User: How can a small helical binder cover a greasy patch while accommodating the charged side chains around it? That is the problem posed by this site on a DUF4254 domain-containing protein from Nocardia.

The target sequence is: MPRCRIADAGTGESKLPGKDLLLAAMRGMPHRSHPVLEAAAELAILHRCRAHSPGSPGDDEIDRQRAELVLAIDRFVLFVTPVPPGGAPLHTETIGTIVDRLAWHCTDAHITHADDEHAHGMAVLLLHKLADAYDELSEEVARGRRRLPSTFRP

The starting binder is: MSLEEVEARIREFLRRFGNPESREEVEELIKKLRDARESGDTTSLLLAAFEILHLMGQAAWENGASDEDREEAKEIFEDMVDALFGRRS

The predicted pose of the binder on its target:
Amino acid sequence: MPRCRIADAGTGESKLPGKDLLLAAMRGMPHRSHPVLEAAAELAILHRCRAHSPGSPGDDEIDRQRAELVLAIDRFVLFVTPVPPGGAPLHTETIGTIVDRLAWHCTDAHITHADDEHAHGMAVLLLHKLADAYDELSEEVARGRRRLPSTFRP
Amino acid sequence: MSLEEVEARIREFLRRFGNPESREEVEELIKKLRDARESGDTTSLLLAAFEILHLMGQAAWENGASDEDREEAKEIFEDMVDALFGRRS
């Protein structure tokens, strides 16, 4: 039997991974092949690269690749999730943007504040609050209960 | 399914629903995907895969693909991700 979190490999339950898998992928842990998990892992790598060499000429290319991954996540979400009814509540950010913010907070918690126990603790708390918000939003989006901001790119 | 079989399915999908520009673009993307796979450039691999999904989705939308055809595009993409990331050993 395939090893997955849901018996049907997520095909009938949710097209978006939960926060625990997402955060594990961002830390470089083994994960199943899912487009959002692969993108999250890459975003975390890009944020770590940026954090190690702040202000370098490579920052522009990193930021471009992050923007492309964010757009790719958002296009994937649109493709795999139901169209919500017009009256459904509108959220202020896209899934791709939230995943990118999670990857940044993961880097911030584990690299930027590694030597400051208080700042590290606060960064971890904030990371988990954002992860909880991601879980809630992604579940509502996967069920067609929440609208996301429109992208203006085709 | 092998990457070659997935690529054949992608080409056939765009033969049915694409246009000359998208068919040419997907050949460039397949080349990028294979080059990135051989070099271990995971970021470029992922971006090429997502762009191929976007081309298939755009073609389906523009040319009135049925719900069954749109589901086929999802299946092709899932098989591509499996071929690239799930069957590497």
């Amino acid at each position: 039997m395939p090893r997955c979190r849901i018996a049907d490999a997520g095909t009938g339950e949710s097209k978006l991974p939960g926060k625990d898998l997402l955060l594990a992928a961002m830390r470089g842990m083994p994960h199943r092949s899912h487009p959002v998990l692969e993108a999250a892992a890459e975003l975390a790598i890009l944020h770590r690269c940026r954090a190690h060499s702040p202000g370098s000429p490579g920052d522009d290319e990193i930021d471009r690749q992050r923007a492309e991954l964010v757009l790719a996540i958002d296009r994937f979400v649109l493709f795999v999730t139901p169209v919500p009814p017009g009256g459904a509540p509108l959220h202020t950010e896209t899934i791709g943007t939230i995943v990118d913010r999670l990857a940044w907070h993961c880097t911030d918690a584990h690299i930027t504040h590694a030597d400051d126990e208080h700042a590290h603790g606060m960064a971890v708390l904030l990371l988990h609050k954002l992860a909880d918000a991601y879980d809630e939003l992604s579940e509502e989006v996967a069920r067609g209960r929440r609208r996301l901001p429109s992208t203006f790119r085709p | 399914m092998s990457l070659e079989e997935v690529e054949a399915r992608i080409r056939e999908f765009l033969r049915r629903f694409g246009n000359p520009e998208s068919r040419e673009e997907v050949e460039e993307l397949i080349k990028k995907l294979r080059d990135a796979r051989e070099s271990g450039d995971t970021t470029s691999l992922l971006l090429a895969a997502f762009e191929i999904l976007h081309l298939m989705g755009q073609a389906a939308w523009e040319n009135g693909a049925s719900d069954e055809d749109r589901e086929e595009a999802k299946e092709i993409f899932e098989d591509m991700v499996d071929a690239l990331f799930g069957r590497r050993s």

Advisor: The binder's third helix sets Leu46, Leu47, Phe50 and Leu53 against a surface that includes the target's Pro35, Ala39, Leu69, Ala72, Phe76 and Phe79. Its fourth helix adds Phe77, Val81 and Phe85. At the rim, binder Thr43 and Asp82 hydrogen-bond to target Glu42 and Ser33, respectively. All structures and binding effects here are computed; none is measured.

User: Take that binder as the template, with every change made on the binder. Would His54 to Glu and Lys74 to Arg likely compromise its hold?

Advisor: Unlikely; the predicted hold stays about the same, so the template stands. Glu54 lies against target Arg75 as histidine does, without forming a salt bridge. Arg74 adds contact with target Val80 alongside Phe79, but keeps a positive charge near target Lys15.

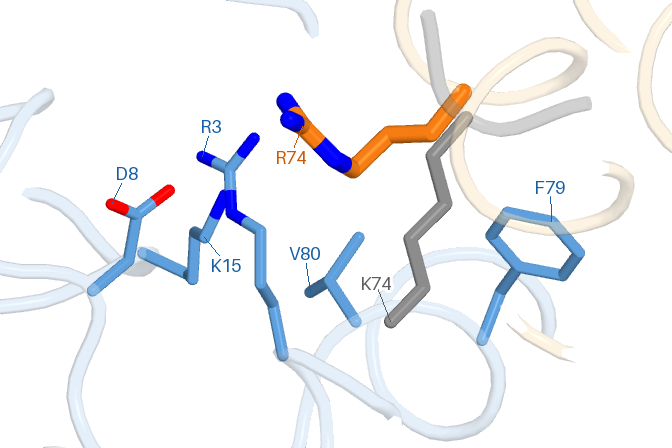
Lys74 to Arg near target Lys15, Phe79 and Val80, with the old side chain gray, the new one orange and target residues blue. Each close-up shows one of several predicted models, with close polar atoms joined by dashes; the text follows the consensus of the predictions, so the two can differ.

User: Pick the word for a variant with Leu46 to Tyr, Leu47 to Ile and Phe77 to Met: stronger or weaker?

Advisor: Much weaker in the prediction, with no reliable pose. In the template, Leu46 rests on target Glu38 and Ala39, Leu47 on Glu68 and Leu69, and Phe77 on Pro35 and Phe76. Added bulk, altered branching or the lost ring could each spoil that fit.

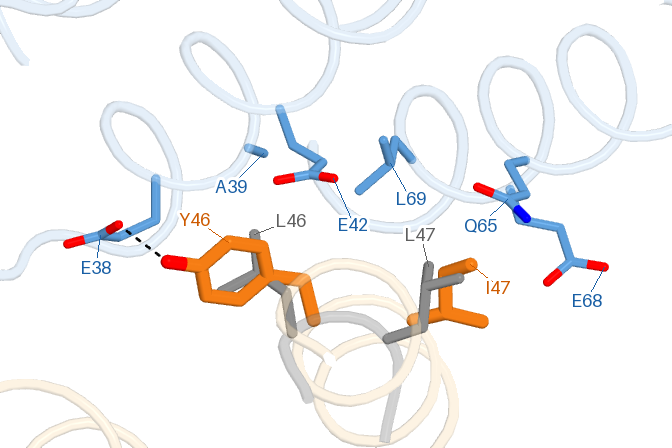
Leu46 to Tyr and Leu47 to Ile near target Glu38, Ala39, Glu68 and Leu69.

User: Would Leu47 to Phe, Leu53 to Phe and Phe85 to Ile leave it binding any differently?

Advisor: Yes, far more weakly, by prediction, and its placement is uncertain. Rings replace the leucines facing target Glu68 and Leu69 and target Phe76 and Phe79, while the ring on target Glu38 goes. All remain hydrophobic, so shape may be the trouble, though no single change can be blamed.

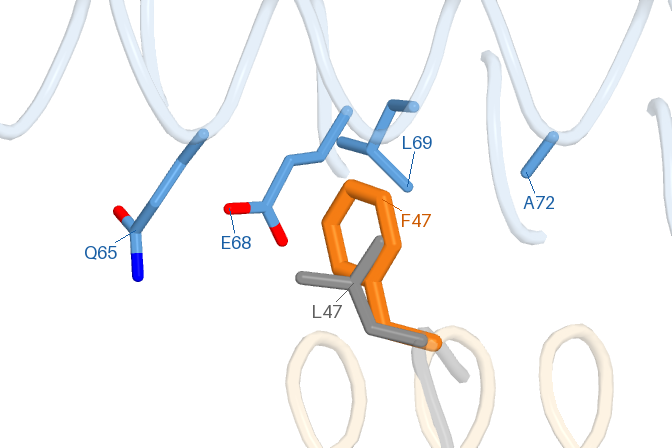
Leu47 to Phe, laid onto the template's pose, near target Glu68, Leu69 and Ala72.

User: Would Thr42 to Gly and Phe50 to Met be a step backward?

Advisor: Yes, predicted binding worsens sharply, and no dependable complex emerges. Glycine removes the side chain touching target Glu42 and can loosen a helix. Flexible methionine may poorly replace the ring spanning target Pro35, Ala72 and Phe76.

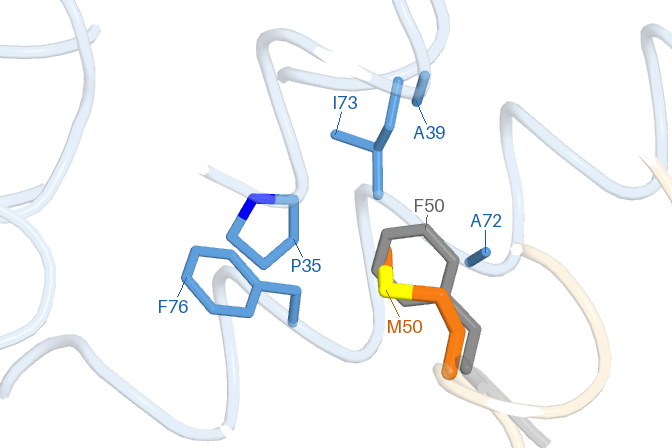
Phe50 to Met among target Pro35, Ala39, Ala72 and Phe76.

User: Is binding impaired by Lys74 to Asn and Val81 to Tyr?

Advisor: Yes, badly, in the model, which cannot settle on a pose. Asparagine removes the positive charge near target Lys15 but shortens the chain reaching target Phe79. Tyrosine may be too large where valine meets target Pro35.

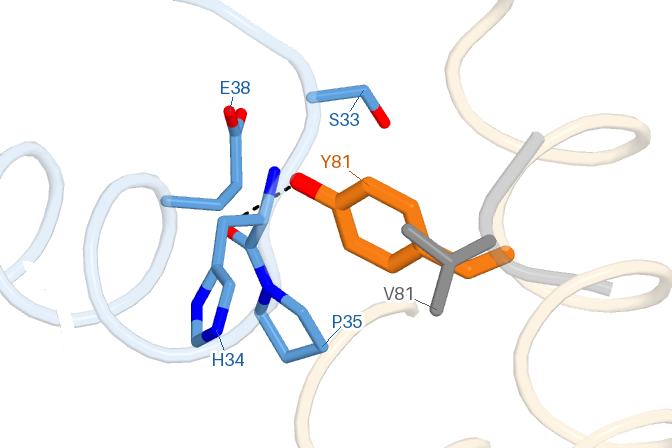
Val81 to Tyr beside target Ser33, His34, Pro35 and Glu38.

User: Would Phe50 to Trp and Leu53 to Val likely compromise the hold?

Advisor: Yes, severely, with no trustworthy pose predicted. Tryptophan might crowd target Pro35 and Ala72, while valine offers less surface to target Phe76 and Phe79 and suits a helix less well. The starting binder remains the template.

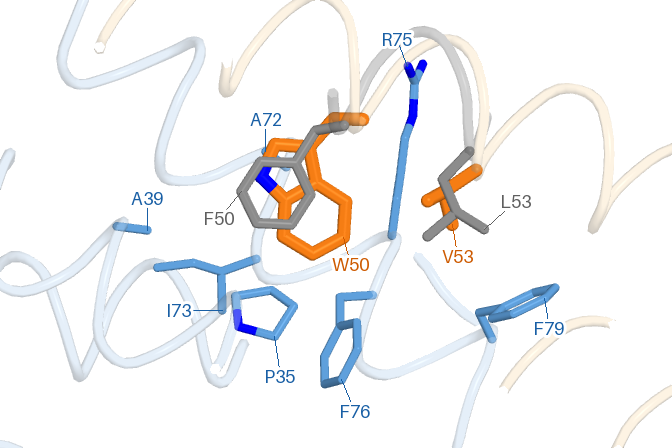
Phe50 to Trp and Leu53 to Val facing target Pro35, Ala72, Phe76 and Phe79.

User: Stronger or weaker with Ala60 to Gly and Arg70 to Leu?

Advisor: Stronger, as computed, and this variant becomes the template. Arg70, in the fourth helix, only grazes target Phe79, whereas leucine settles against the ring, a sensible nonpolar match. Position 60 makes no lasting target contact either way. Elsewhere, binder Thr42 and the Thr43 backbone gain hydrogen bonds to target Glu42, and binder Leu46 reaches target Leu69. Leucine is the likelier contributor, but it is not tested alone.

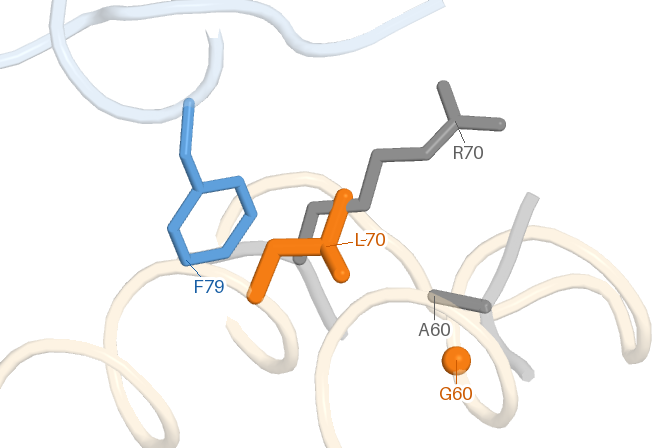
Arg70 to Leu and Ala60 to Gly, with target Phe79.

User: Would Leu70 to Val, Phe77 to Gln and Arg88 to Ala make it bind differently from that template?

Advisor: Yes, predicted binding is far weaker. Val70 no longer reaches target Phe79, and binder Leu53 loses that ring too. Polar Gln77 keeps target Phe76 but lets go of Pro35. Ala88, in the binder's tail, gives up a salt bridge to target Glu38. Any of these losses could matter.

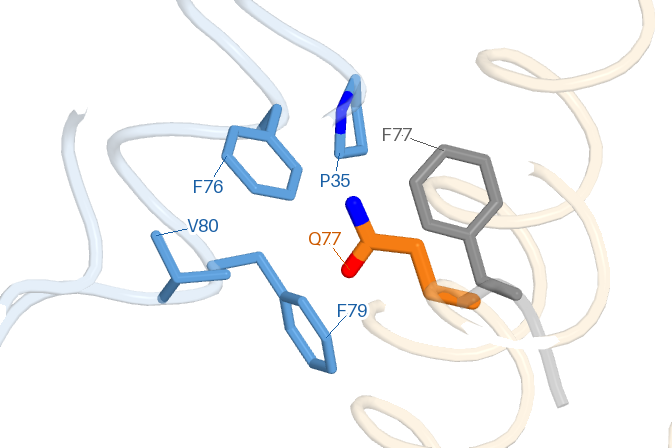
Phe77 to Gln near target Pro35, Phe76 and Phe79.

User: Would Thr42 to Glu, Leu53 to Val and His54 to Asp be a step backward?

Advisor: Yes, a large one in the prediction. Asp54 gains a salt bridge to target Arg75, and Val53 still touches target Phe79. However, the binder's new Glu42 trades a hydrogen bond for a like-charge encounter with the target's own Glu42, and the backbone hydrogen bond from binder Thr43 disappears. That repulsion plausibly helps outweigh the new bridge.

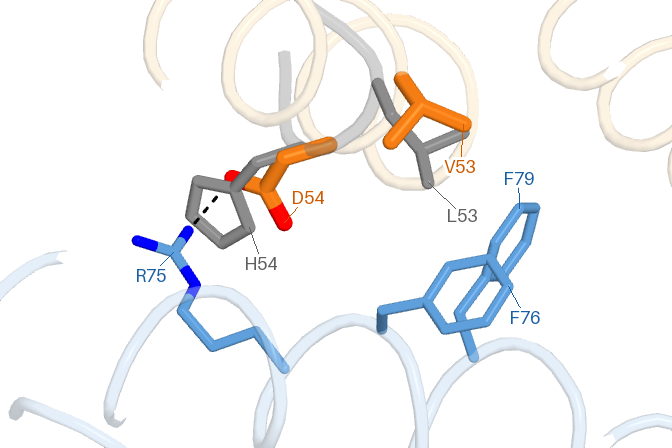
Leu53 to Val and His54 to Asp near target Arg75, Phe76 and Phe79.

User: Is binding impaired by Leu47 to Phe and His54 to Ala?

Advisor: Yes, heavily, as modelled, and the binder has no convincing position. Alanine removes most of the side chain resting on target Arg75. Phenylalanine at 47 again accompanies a large loss, hinting that a ring fits poorly against target Glu68 and Leu69.

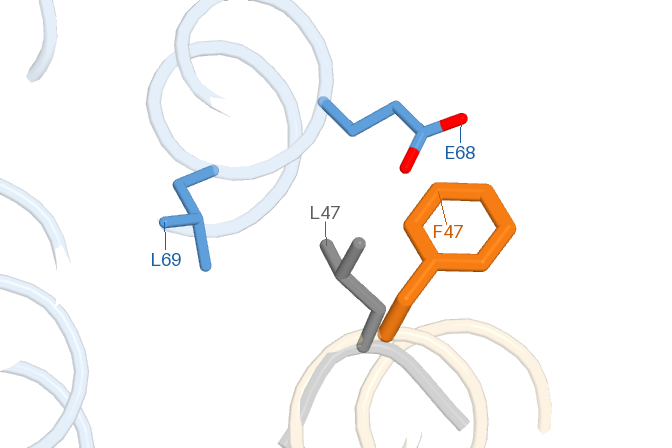
Leu47 to Phe beside target Glu68 and Leu69.

User: Would Phe50 to Val, Asp82 to Tyr and Phe85 to Ala likely compromise the hold?

Advisor: Yes, the predicted hold drops steeply, leaving the pose unresolved. The template's Phe50 covers target Pro35, Ala39, Ala72 and Phe76, which valine could hardly span. Ala85 strips the ring from target Glu38, and Tyr82 replaces the carboxylate that hydrogen-bonds to target Ser33.

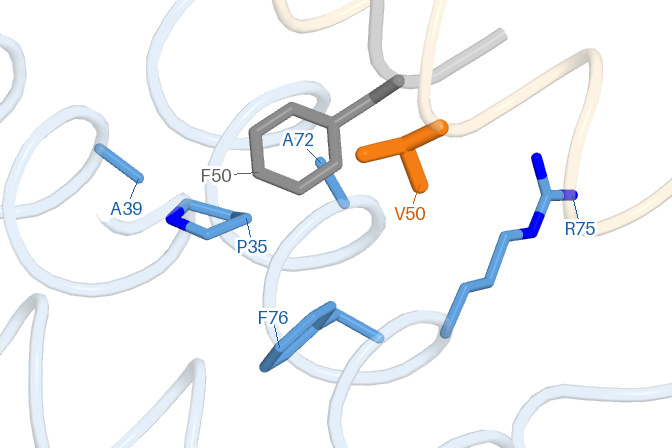
Phe50 to Val among target Pro35, Ala39, Ala72 and Phe76.

User: Stronger or weaker with Thr42 to His, Leu46 to Tyr and Leu47 to Tyr?

Advisor: Far weaker, computationally, with no credible docking. All three enlarge side chains at the same end of the third helix. Histidine replaces a hydrogen-bond partner of target Glu42, and the tyrosines may not fit where both leucines meet target Leu69.

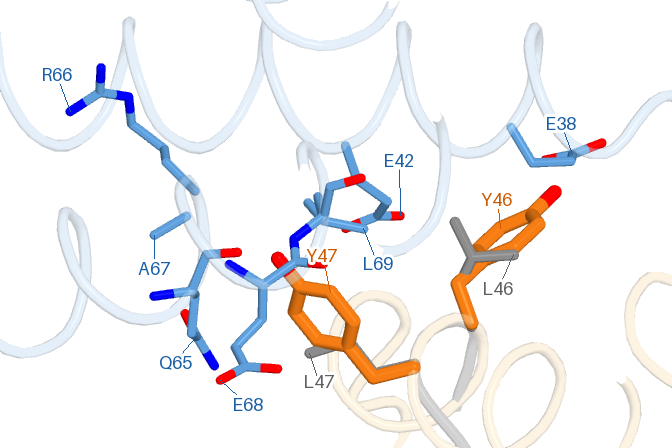
Leu46 to Tyr and Leu47 to Tyr, laid onto the template's pose, near target Glu38, Glu42, Glu68 and Leu69.

User: Would Lys74 to Gln, Phe77 to Leu and Asp82 to Glu alter binding?

Advisor: Yes, it is expected to bind more strongly, and all three fourth-helix changes enter the template. Gln74 keeps contact with target Phe79 and Val80 without a charge, and Leu77 retains target Pro35 and Phe76. The longer Glu82 keeps the hydrogen bond to target Ser33 and also lies against it. Binder Leu53 gains target Phe76 and binder Glu78 gains Pro35, though binder Leu46 loses Leu69. The helices may seat better, but the credit cannot be divided.

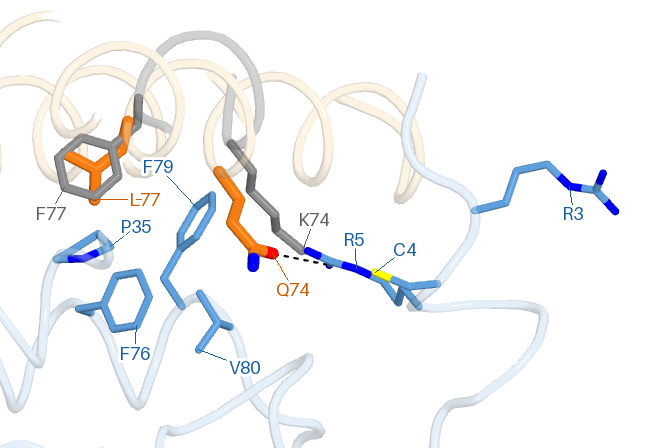
Lys74 to Gln and Phe77 to Leu near target Pro35, Phe76, Phe79 and Val80.

User: Would Leu46 to Phe and Gln58 to Ala be a step backward?

Advisor: Yes, predicted binding falls greatly and the pose becomes unreliable. Gln58 has no stable target contact, so suspicion falls on the ring replacing leucine against target Glu38 and Ala39. That agrees with both Tyr46 variants, although an indirect effect of Ala58 remains possible.

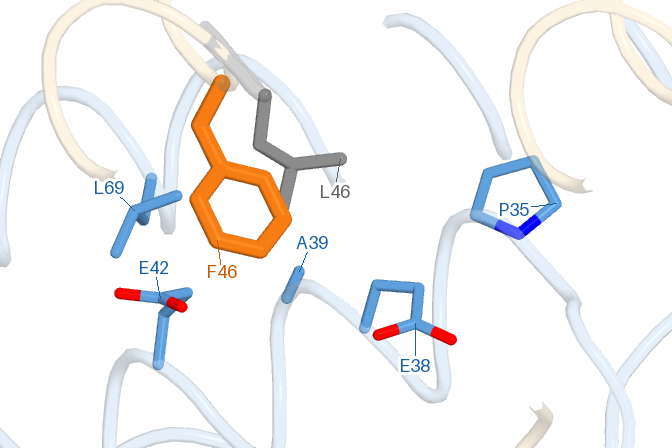
Leu46 to Phe, laid onto the template's pose, near target Glu38, Ala39 and Glu42.

User: Is binding impaired by Leu47 to Phe and Phe50 to Trp?

Advisor: Yes, greatly, and the prediction offers no firm arrangement. These side chains sit a helical turn apart, over target Leu69 and Ala72 respectively. Enlarging both may hold the helix off the surface, consistent with earlier variants carrying either change.

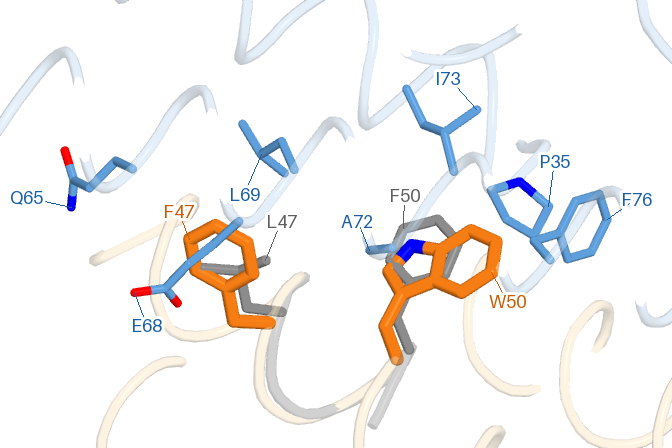
Phe50 to Trp and Leu47 to Phe, laid onto the template's pose, near target Pro35, Leu69, Ala72 and Phe76.

User: Would Phe50 to Arg, Gln74 to Ser and Ser89 to His likely compromise the hold?

Advisor: Yes, the modelled hold is far weaker, and the binder sits differently. Arg50 abandons the nonpolar patch for a salt bridge to target Glu42 and a hydrogen bond to target Gln65. Ser74 leaves target Phe79 and Val80 to bond with the backbone of target Arg27, and His89 loses a faint touch on target His31. The new polar contacts apparently cannot replace the original packing, so the template stays.

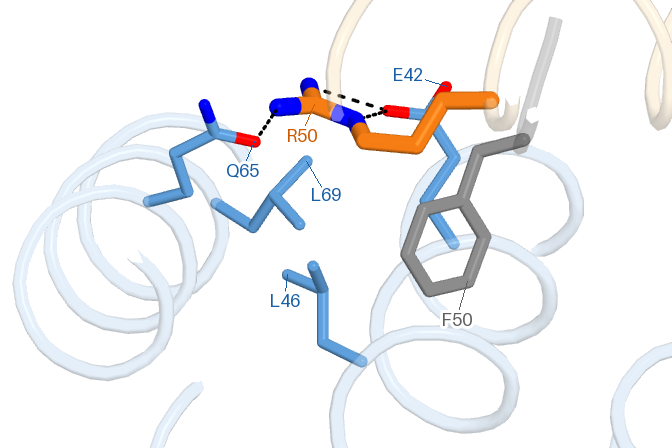
Phe50 to Arg, with the old binder laid onto the new pose, near target Glu42, Leu46, Gln65 and Leu69.

User: Stronger or weaker with Leu53 to Phe and Glu71 to Asp?

Advisor: Stronger, by prediction, and both changes are kept. Phe53 meets target Phe76 and Phe79 as leucine does, and a ring may suit those aromatic neighbors better. That suggests the earlier Phe53 variant suffers from its other changes. Binder Leu46 gains target Glu42 and Leu69. Yet Asp71 loses the salt bridge to target Arg5, binder Phe50 and Gln74 lose target Phe76 and Phe79 respectively, and binder Glu51 nears the like-charged target Glu68. The contacts only partly explain the gain.

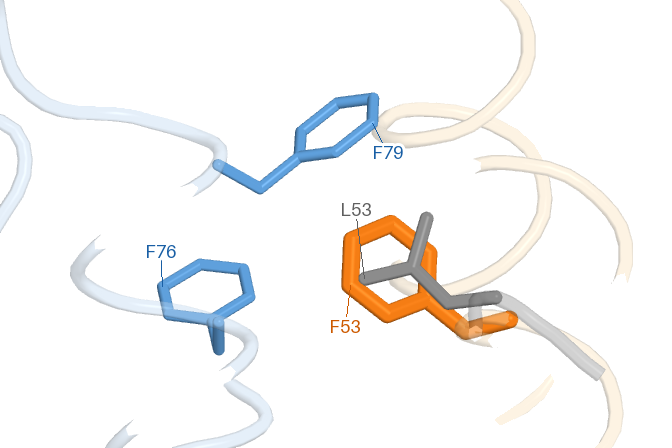
Leu53 to Phe against target Phe76 and Phe79.

User: Which design is best overall?

Advisor: That last variant, predicted to bind far better than the start, with a confidently modelled interface. It carries Phe53, Gly60, Leu70, Asp71, Gln74, Leu77 and Glu82.

Its sequence is: MSLEEVEARIREFLRRFGNPESREEVEELIKKLRDARESGDTTSLLLAAFEIFHLMGQAGWENGASDEDLDEAQEILEDMVEALFGRRS

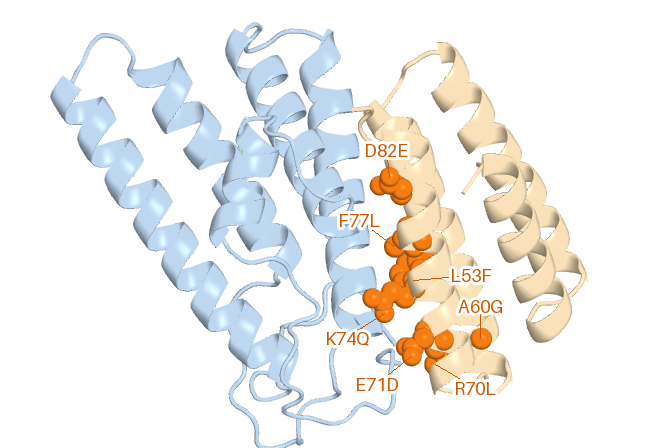
The final complex, with the target pale blue, the binder pale orange and side chains that differ from the start as orange spheres.

User: What does this target want from a binder?

Advisor: The predictions favor a closely fitted nonpolar core: binder Leu46 and Leu47 around target Leu69, and Phe50 over target Pro35, Ala39 and Ala72. Binder Phe53, Leu70 and Leu77 cover target Phe76 and Phe79 between them, while Val81 and Phe85 lie along target Glu38.

At the rim, they favor binder Thr42 and Thr43 hydrogen-bonding to target Glu42, Glu82 bonding to target Ser33, and neutral Gln74 against target Val80.

They disfavor variants with rings at binder positions 46 or 47, a replacement for Phe50, valine at 53 or 70, or an acid facing target Glu42. They also caution against trading packing for salt bridges. Because every variant combines changes, these preferences for individual positions remain inferences.